# Editing a minibinder against an Acanthopleuribacteraceae DNA-binding protein

A tryptophan in the target's last helix is the landmark of this site, its broad indole ring lying one turn from a phenylalanine and next to a valine. The target is a DNA-binding protein from Acanthopleuribacteraceae, or possibly one domain of it, and the binder is an 80-residue miniprotein. The structures and binding effects described here may be plausible, but all are computed and none is measured.

Target sequence: MATKTKKQTKQPFSFDPEEMVWPEVEDSWTEEELLCRKGMFKFSKIKEKLNLTTADLTKISRDALKQNINTYETYGFGKPKGSQYIVRMSLFREFYSEFNQRKDLPTNIDLDQVQTVPKNIKNANLLLELRGYYYLKDICSFSPFRESEENIRNTIRAHEDQEQAKATLGCWYDAGKREFFVDMELFPNWFFSSVWVRN

Starting binder: SRDVYEYVEELFEEIEEIESIDEAIEELYRFLERYKDELSGEDVDTIVVEFAFYILKNMGPVTAEHFKKVKRVLNEFRNQ

Modelled complex:
Amino acid sequence: MATKTKKQTKQPFSFDPEEMVWPEVEDSWTEEELLCRKGMFKFSKIKEKLNLTTADLTKISRDALKQNINTYETYGFGKPKGSQYIVRMSLFREFYSEFNQRKDLPTNIDLDQVQTVPKNIKNANLLLELRGYYYLKDICSFSPFRESEENIRNTIRAHEDQEQAKATLGCWYDAGKREFFVDMELFPNWFFSSVWVRN
Amino acid sequence: SRDVYEYVEELFEEIEEIESIDEAIEELYRFLERYKDELSGEDVDTIVVEFAFYILKNMGPVTAEHFKKVKRVLNEFRNQ
Repeated sequence: MATKTKKQTKQPFSFDPEEMVWPEVEDSWTEEELLCRKGMFKFSKIKEKLNLTTADLTKISRDALKQNINTYETYGFGKPKGSQYIVRMSLFREFYSEFNQRKDLPTNIDLDQVQTVPKNIKNANLLLELRGYYYLKDICSFSPFRESEENIRNTIRAHEDQEQAKATLGCWYDAGKREFFVDMELFPNWFFSSVWVRN
Repeated sequence: SRDVYEYVEELFEEIEEIESIDEAIEELYRFLERYKDELSGEDVDTIVVEFAFYILKNMGPVTAEHFKKVKRVLNEFRNQ
């Protein structure tokens, strides 16, 4: 059986050649499955699974530059000239673990507490009987919430303290889940009095 | 001057037997027109928001067109 053991690609020297390849990202991979891979990845292919943005890496790069830190060799990510960010996963996973621990997430909602809107609800009338937590997008499938969804999202994004938004508006963004939620005991009162009336 | 919630209570008494949302919206219009010289824009906002909750809680399905009609009434009177 012939194997391709010679250097047929232009790769940097490495003691582990599996780190010098560009694996295809599978949609079915979890965050942990991705982080356990070896190889190099384009950031655009992995950013959603890792709950990161290009702005996140740019901020980290700017801070690293002030400290004379080479992010590619230290954190496992870099931006080649004329290209997007690339990630060397074996090194990046250690940085990512430390970075995630420093993220100050406003809430850590348990998705098992998030309910679905019953199928028999066809209009906003019955939504007011709901209790507990729902996805904002599911409530905004009904008028008049639908027509104001972007206003609601923007108001939440402008709120600096998402725990306070949860307690006072009844709606908030959970950065860990990258989703908007509502508390149906509070949200309708705030919505009508503050959003709907102004539109 | 009257407390805004006294107006709300009076409105609810006037619409209590109305089953049609469109008819209730017409009554809201007549109510606000009746009191337009007494109500501030903030009072109008409060009355209309309470009306929106009333029809959602006590009447049949409220449609997008119903909310548009209520909003048109609000906008007519709120800048008094």

That tryptophan is Trp196, and its neighbours are Phe192 and Val197. The binder covers them with helices 3 and 4, while the intervening loop hydrogen-bonds to the target's Asn125. Each design is compared with the parent sequence, meaning the best one so far.

## V70K

The binder's Val70, in helix 4, rests against the target's Trp196, and this edit makes it lysine. Should V70K be adopted, the target is predicted to be held far more weakly. The model finds no reliable binding arrangement, probably because a long, charged side chain is a poor substitute for compact hydrocarbon against the indole. Valine stays.

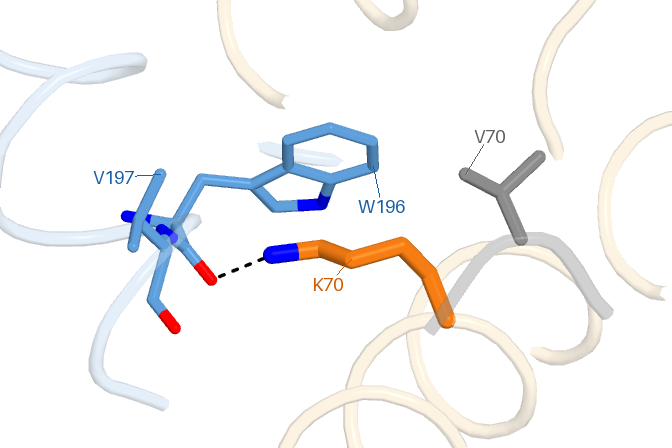
V70K beside the target's Trp196 and Val197, with the old side chain gray, the new one orange and target residues blue. Throughout, dashed lines are the polar contacts of just the one model drawn; the discussion ignores those that don't recur across predictions.

## D45E

Asp45, in binder helix 3, touches the target's Val197. Glutamate keeps the charge and adds a methylene. Predicted affinity with D45E is greatly diminished relative to the parent sequence, and the complex has no well-defined geometry. The longer side chain may be hard to accommodate, though the contacts do not explain so large a loss. The edit is dropped.

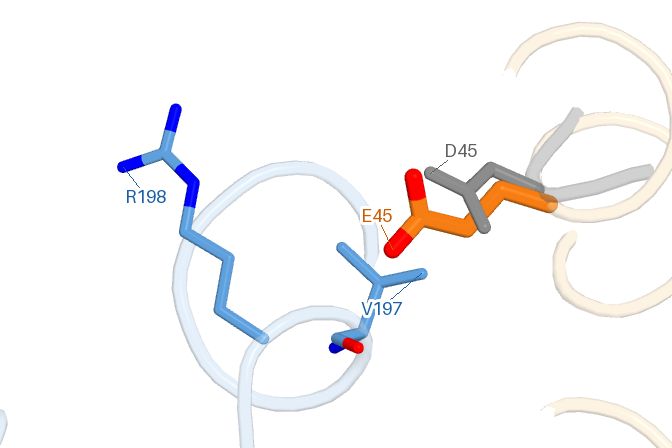
D45E, laid onto the parent's pose, with the target's Val197 and Arg198.

## N75R

The binder's Asn75, in helix 4, has no lasting contact with the target. Under N75R, predicted affinity goes up. The arginine hydrogen-bonds to the backbone of Asn199, the target's terminal residue, and binder Ala52 now meets Trp196. Arginine's length likely lets it reach a partner that asparagine cannot. N75R joins the parent sequence.

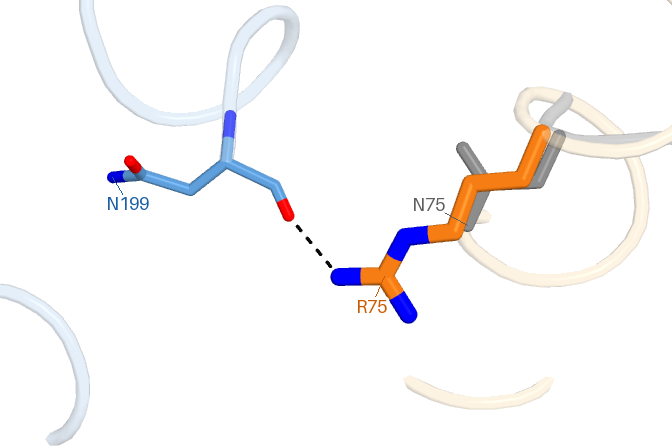
N75R with the target's Asn199.

## A52R

In the current parent, Ala52 of helix 3 lies against the target's Phe192 and Trp196. Should arginine replace it, binding is expected to be much weaker. No convincing complex emerges. The position faces aromatic rings within the interface, where a guanidinium group would presumably struggle to find room or water. Alanine is retained.

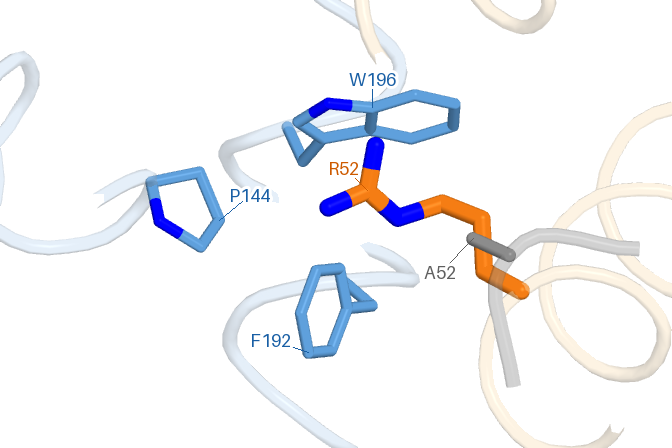
A52R with the target's Pro144, Phe192 and Trp196.

## R78N

Arg78, near the end of binder helix 4, donates a hydrogen bond to the backbone of the target's Val197. With R78N, modelled affinity is diminished relative to the parent. The asparagine makes no persistent contact, apparently being too short to reach that carbonyl. Arg78 stays.

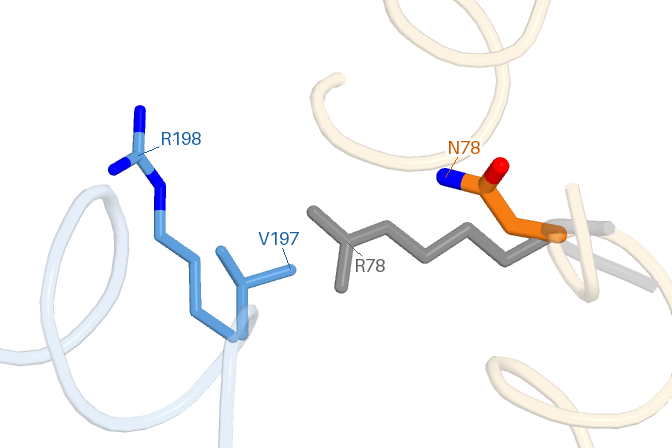
R78N with the target's Val197 and Arg198.

## L56T

Leu56, in binder helix 3, nestles among the target's Ala124, Asn125, Leu128 and Phe192, and its backbone hydrogen-bonds to Asn125. Under L56T, predicted affinity falls sharply, and the binder's placement becomes uncertain. Threonine is shorter, polar and branched close to the backbone, so it probably cannot reproduce leucine's fit in this largely nonpolar patch. The edit is discarded.

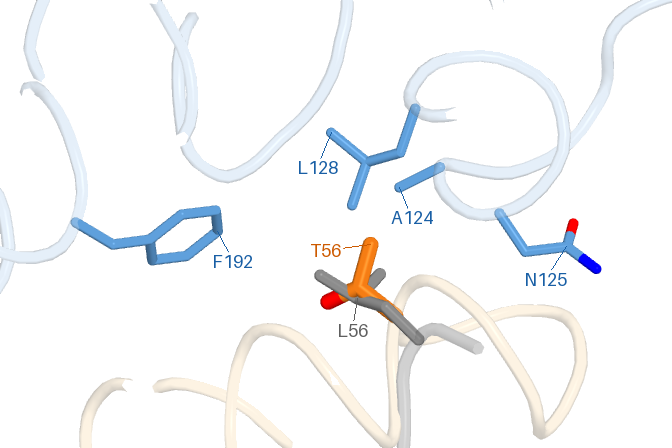
L56T with the target's Ala124, Asn125, Leu128 and Phe192.

## R78K

Here the binder's Arg78, hydrogen-bonded to the target's Val197 backbone, becomes lysine. Should R78K be adopted, the predicted hold on the target is far weaker. The model no longer settles on a dependable pose. Positive charge alone seems insufficient, and the reach and shape of the guanidinium may be what matters, although the contacts leave it unclear why lysine fares worse than asparagine. Arginine remains.

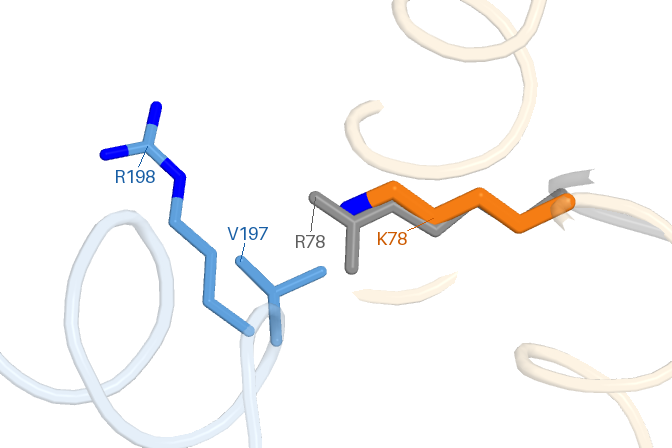
R78K, superposed on the parent's pose, with the target's Val197 and Arg198.

## D45E with Arg75 present

The binder's Asp45, which touched the target's Val197 at the outset, is again changed to glutamate, now in a parent carrying N75R. Computed affinity is greatly reduced, again without a trustworthy pose. The repeat suggests a real preference in the model for the shorter acid, but supplies no structural reason. Asp45 is kept.

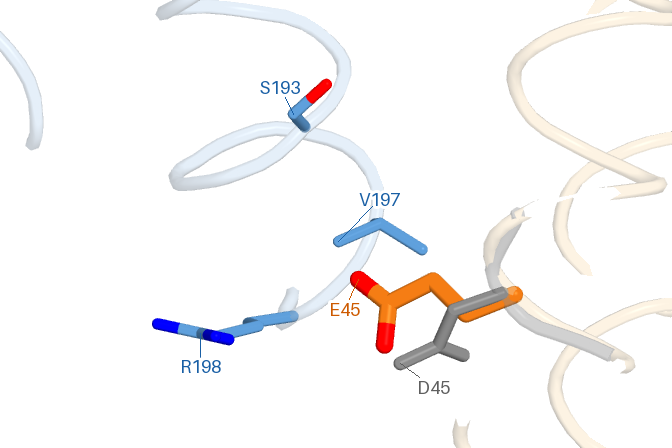
D45E, laid onto the parent's pose, with the target's Ser193, Val197 and Arg198.

## A64E

Ala64, early in binder helix 4, only grazes the target's Ser143 and Glu147. Under A64E, predicted affinity rises. The glutamate lies against Ser143 and forms a salt bridge with the target's Arg146. It also comes close to the like charge of Glu147, but the ion pair appears to outweigh that repulsion. A64E is carried forward.

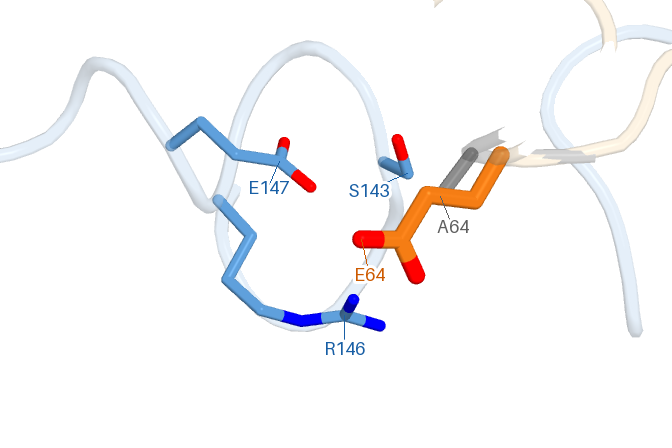
A64E with the target's Ser143, Arg146 and Glu147.

## G60P

Gly60 sits in the binder loop between helices 3 and 4, where its backbone hydrogen-bonds to the target's Asn125. Should proline take its place, the target is expected to be held much more weakly. Proline touches Asn125, but the hydrogen bond disappears, as does the one from neighbouring Met59. With no amide hydrogen and a ring that restricts the backbone, proline probably disturbs the loop shape those bonds require. Glycine stays.

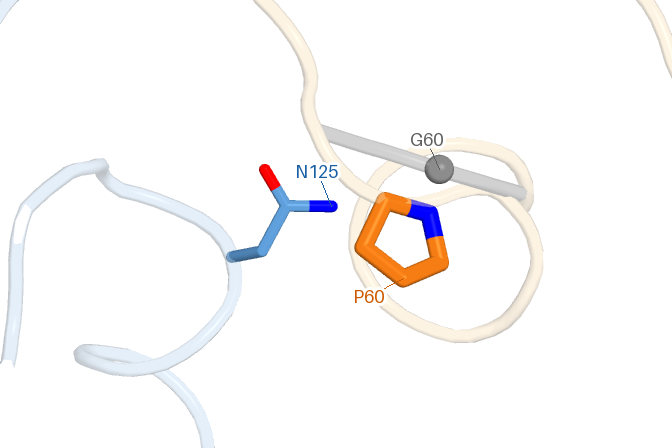
G60P with the target's Asn125.

## A52I

The binder's Ala52, in this parent touching only the target's Trp196, becomes isoleucine. Predicted affinity with A52I is improved over the parent sequence. Isoleucine packs against both Phe192 and Trp196, while binder Val49 loses its contact with Val197. Taken with the arginine result, this suggests there is room for more than a methyl group, provided the addition is moderate and nonpolar. A52I enters the parent.

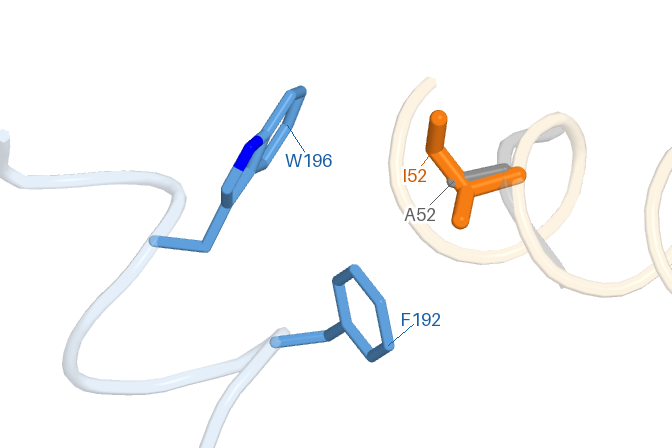
A52I with the target's Phe192 and Trp196.

## L56F

This edit puts phenylalanine in place of the binder's Leu56, which contacts the target's Ala124, Asn125, Leu128 and Phe192. Under L56F, modelled affinity drops steeply. The ring touches the same residues and the backbone bond to Asn125 survives, so the contacts do not explain the loss. Since smaller threonine also does badly, the patch may be selecting for leucine's particular size and shape. Leucine is kept.

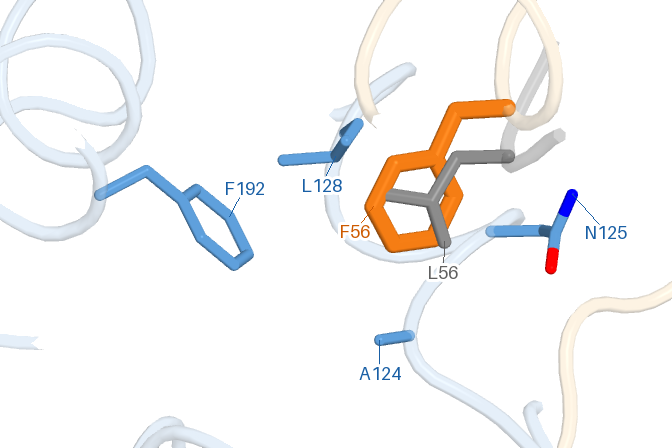
L56F with the target's Ala124, Asn125, Leu128 and Phe192.

## I52Q

The binder's Ile52, set against the target's Phe192 and Trp196, is changed to glutamine. Should I52Q be adopted, binding is predicted to be far weaker. Glutamine reaches the same rings, but burying its amide there likely costs hydration with no hydrogen bond to the target in return. That reading also fits arginine's poor showing and isoleucine's advantage over alanine. Ile52 remains.

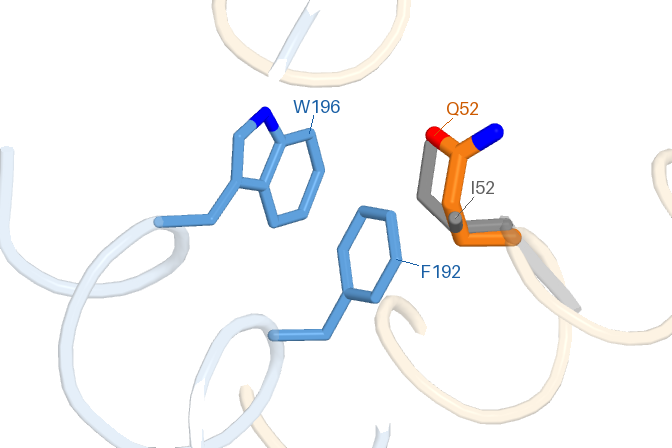
I52Q with the target's Phe192 and Trp196.

## K71L

Lys71, in binder helix 4, lies along the target's Trp196 and Asn199 and hydrogen-bonds to the backbone of each. With K71L, computed affinity is improved relative to the parent. Leucine gives up those bonds and contacts only Trp196. A well-fitted nonpolar side chain on the indole may be worth more than hydrogen bonds from a flexible lysine, for which water competes. K71L is carried forward.

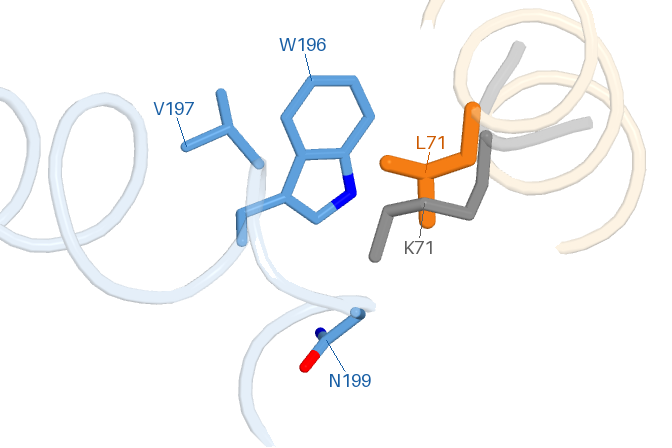
K71L with the target's Trp196, Val197 and Asn199.

## R78L

The binder's Arg78 still bonds to the target's Val197 backbone, and in this parent it also sits near the like charge of target Arg198. Under R78L, predicted affinity goes down. Leucine removes the repulsion but has no stable contact of its own. As with asparagine and lysine, the likely cost is losing arginine's well-placed hydrogen bond. The edit is not kept.

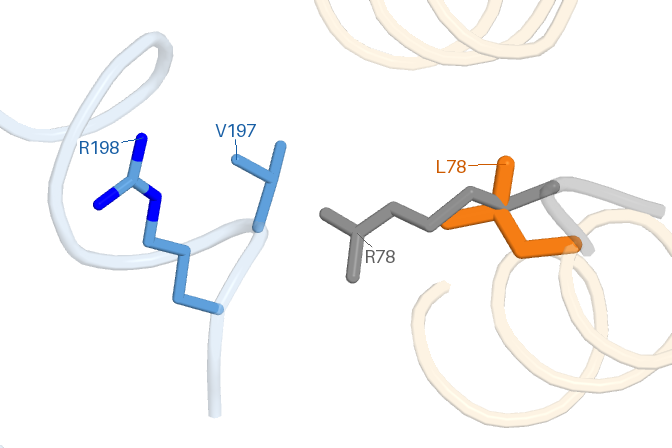
R78L with the target's Val197 and Arg198.

## L71I

The binder's Leu71, resting on the target's Trp196, is exchanged for its isomer isoleucine. Should L71I be adopted, the target is expected to be held more weakly. Isoleucine touches Trp196 and Asn199, but binder Phe53 loses contact with the target's Pro188, and Arg78 is no longer close to Arg198. Branching nearer the backbone may shift the binder slightly, which would make shape as important here as hydrophobicity. Leucine stays.

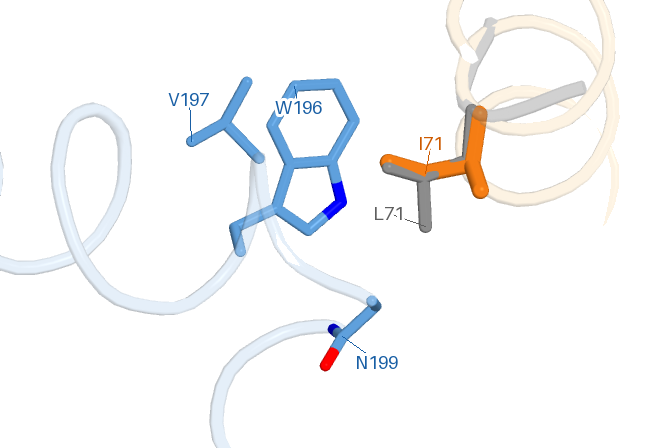
L71I with the target's Trp196, Val197 and Asn199.

## The resulting binder

The best design combines N75R, A64E, A52I and K71L. It is predicted to bind far better than the starting sequence, and its interface is modelled with confidence.

Final binder: SRDVYEYVEELFEEIEEIESIDEAIEELYRFLERYKDELSGEDVDTIVVEFIFYILKNMGPVTEEHFKKVLRVLREFRNQ

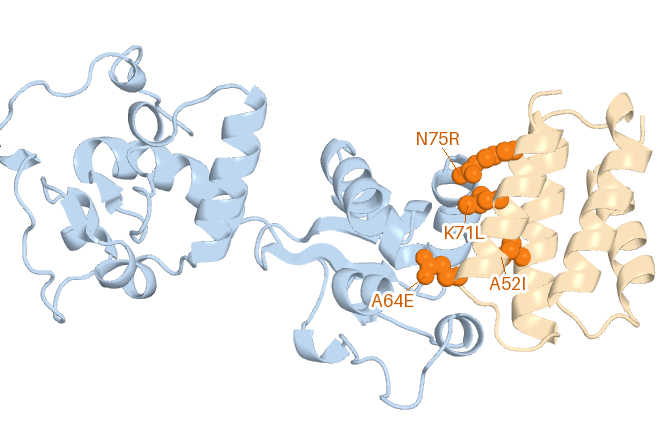
The whole final complex, with the target pale blue, the binder pale orange and the side chains that differ from the start as orange spheres.

## What this target wants

The predictions favor a nonpolar cover over the target's Phe192 and Trp196, supplied by binder Val48, Val49, Ile52, Phe53, Phe67, Val70 and Leu71, with Leu74 on target Val197. Of the side chains tried, isoleucine does best at 52, valine at 70 and leucine at 71. Binder position 56 favors leucine against the target's Ala124, Asn125 and Leu128. Glycine at 60 suits the loop, whose backbone bonds to Asn125 through Met59, Gly60 and Val62.

Around the rim, the predictions favor side chains that reach a specific partner: binder Glu64 to the target's Arg146, and binder Arg75 and Arg78 to the backbones of target Asn199 and Val197.

They argue against long polar or charged residues at binder positions 52 and 70, proline at 60, and a smaller polar or larger aromatic residue at 56. Even conservative edits call for caution, since D45E, R78K and L71I all lower predicted affinity.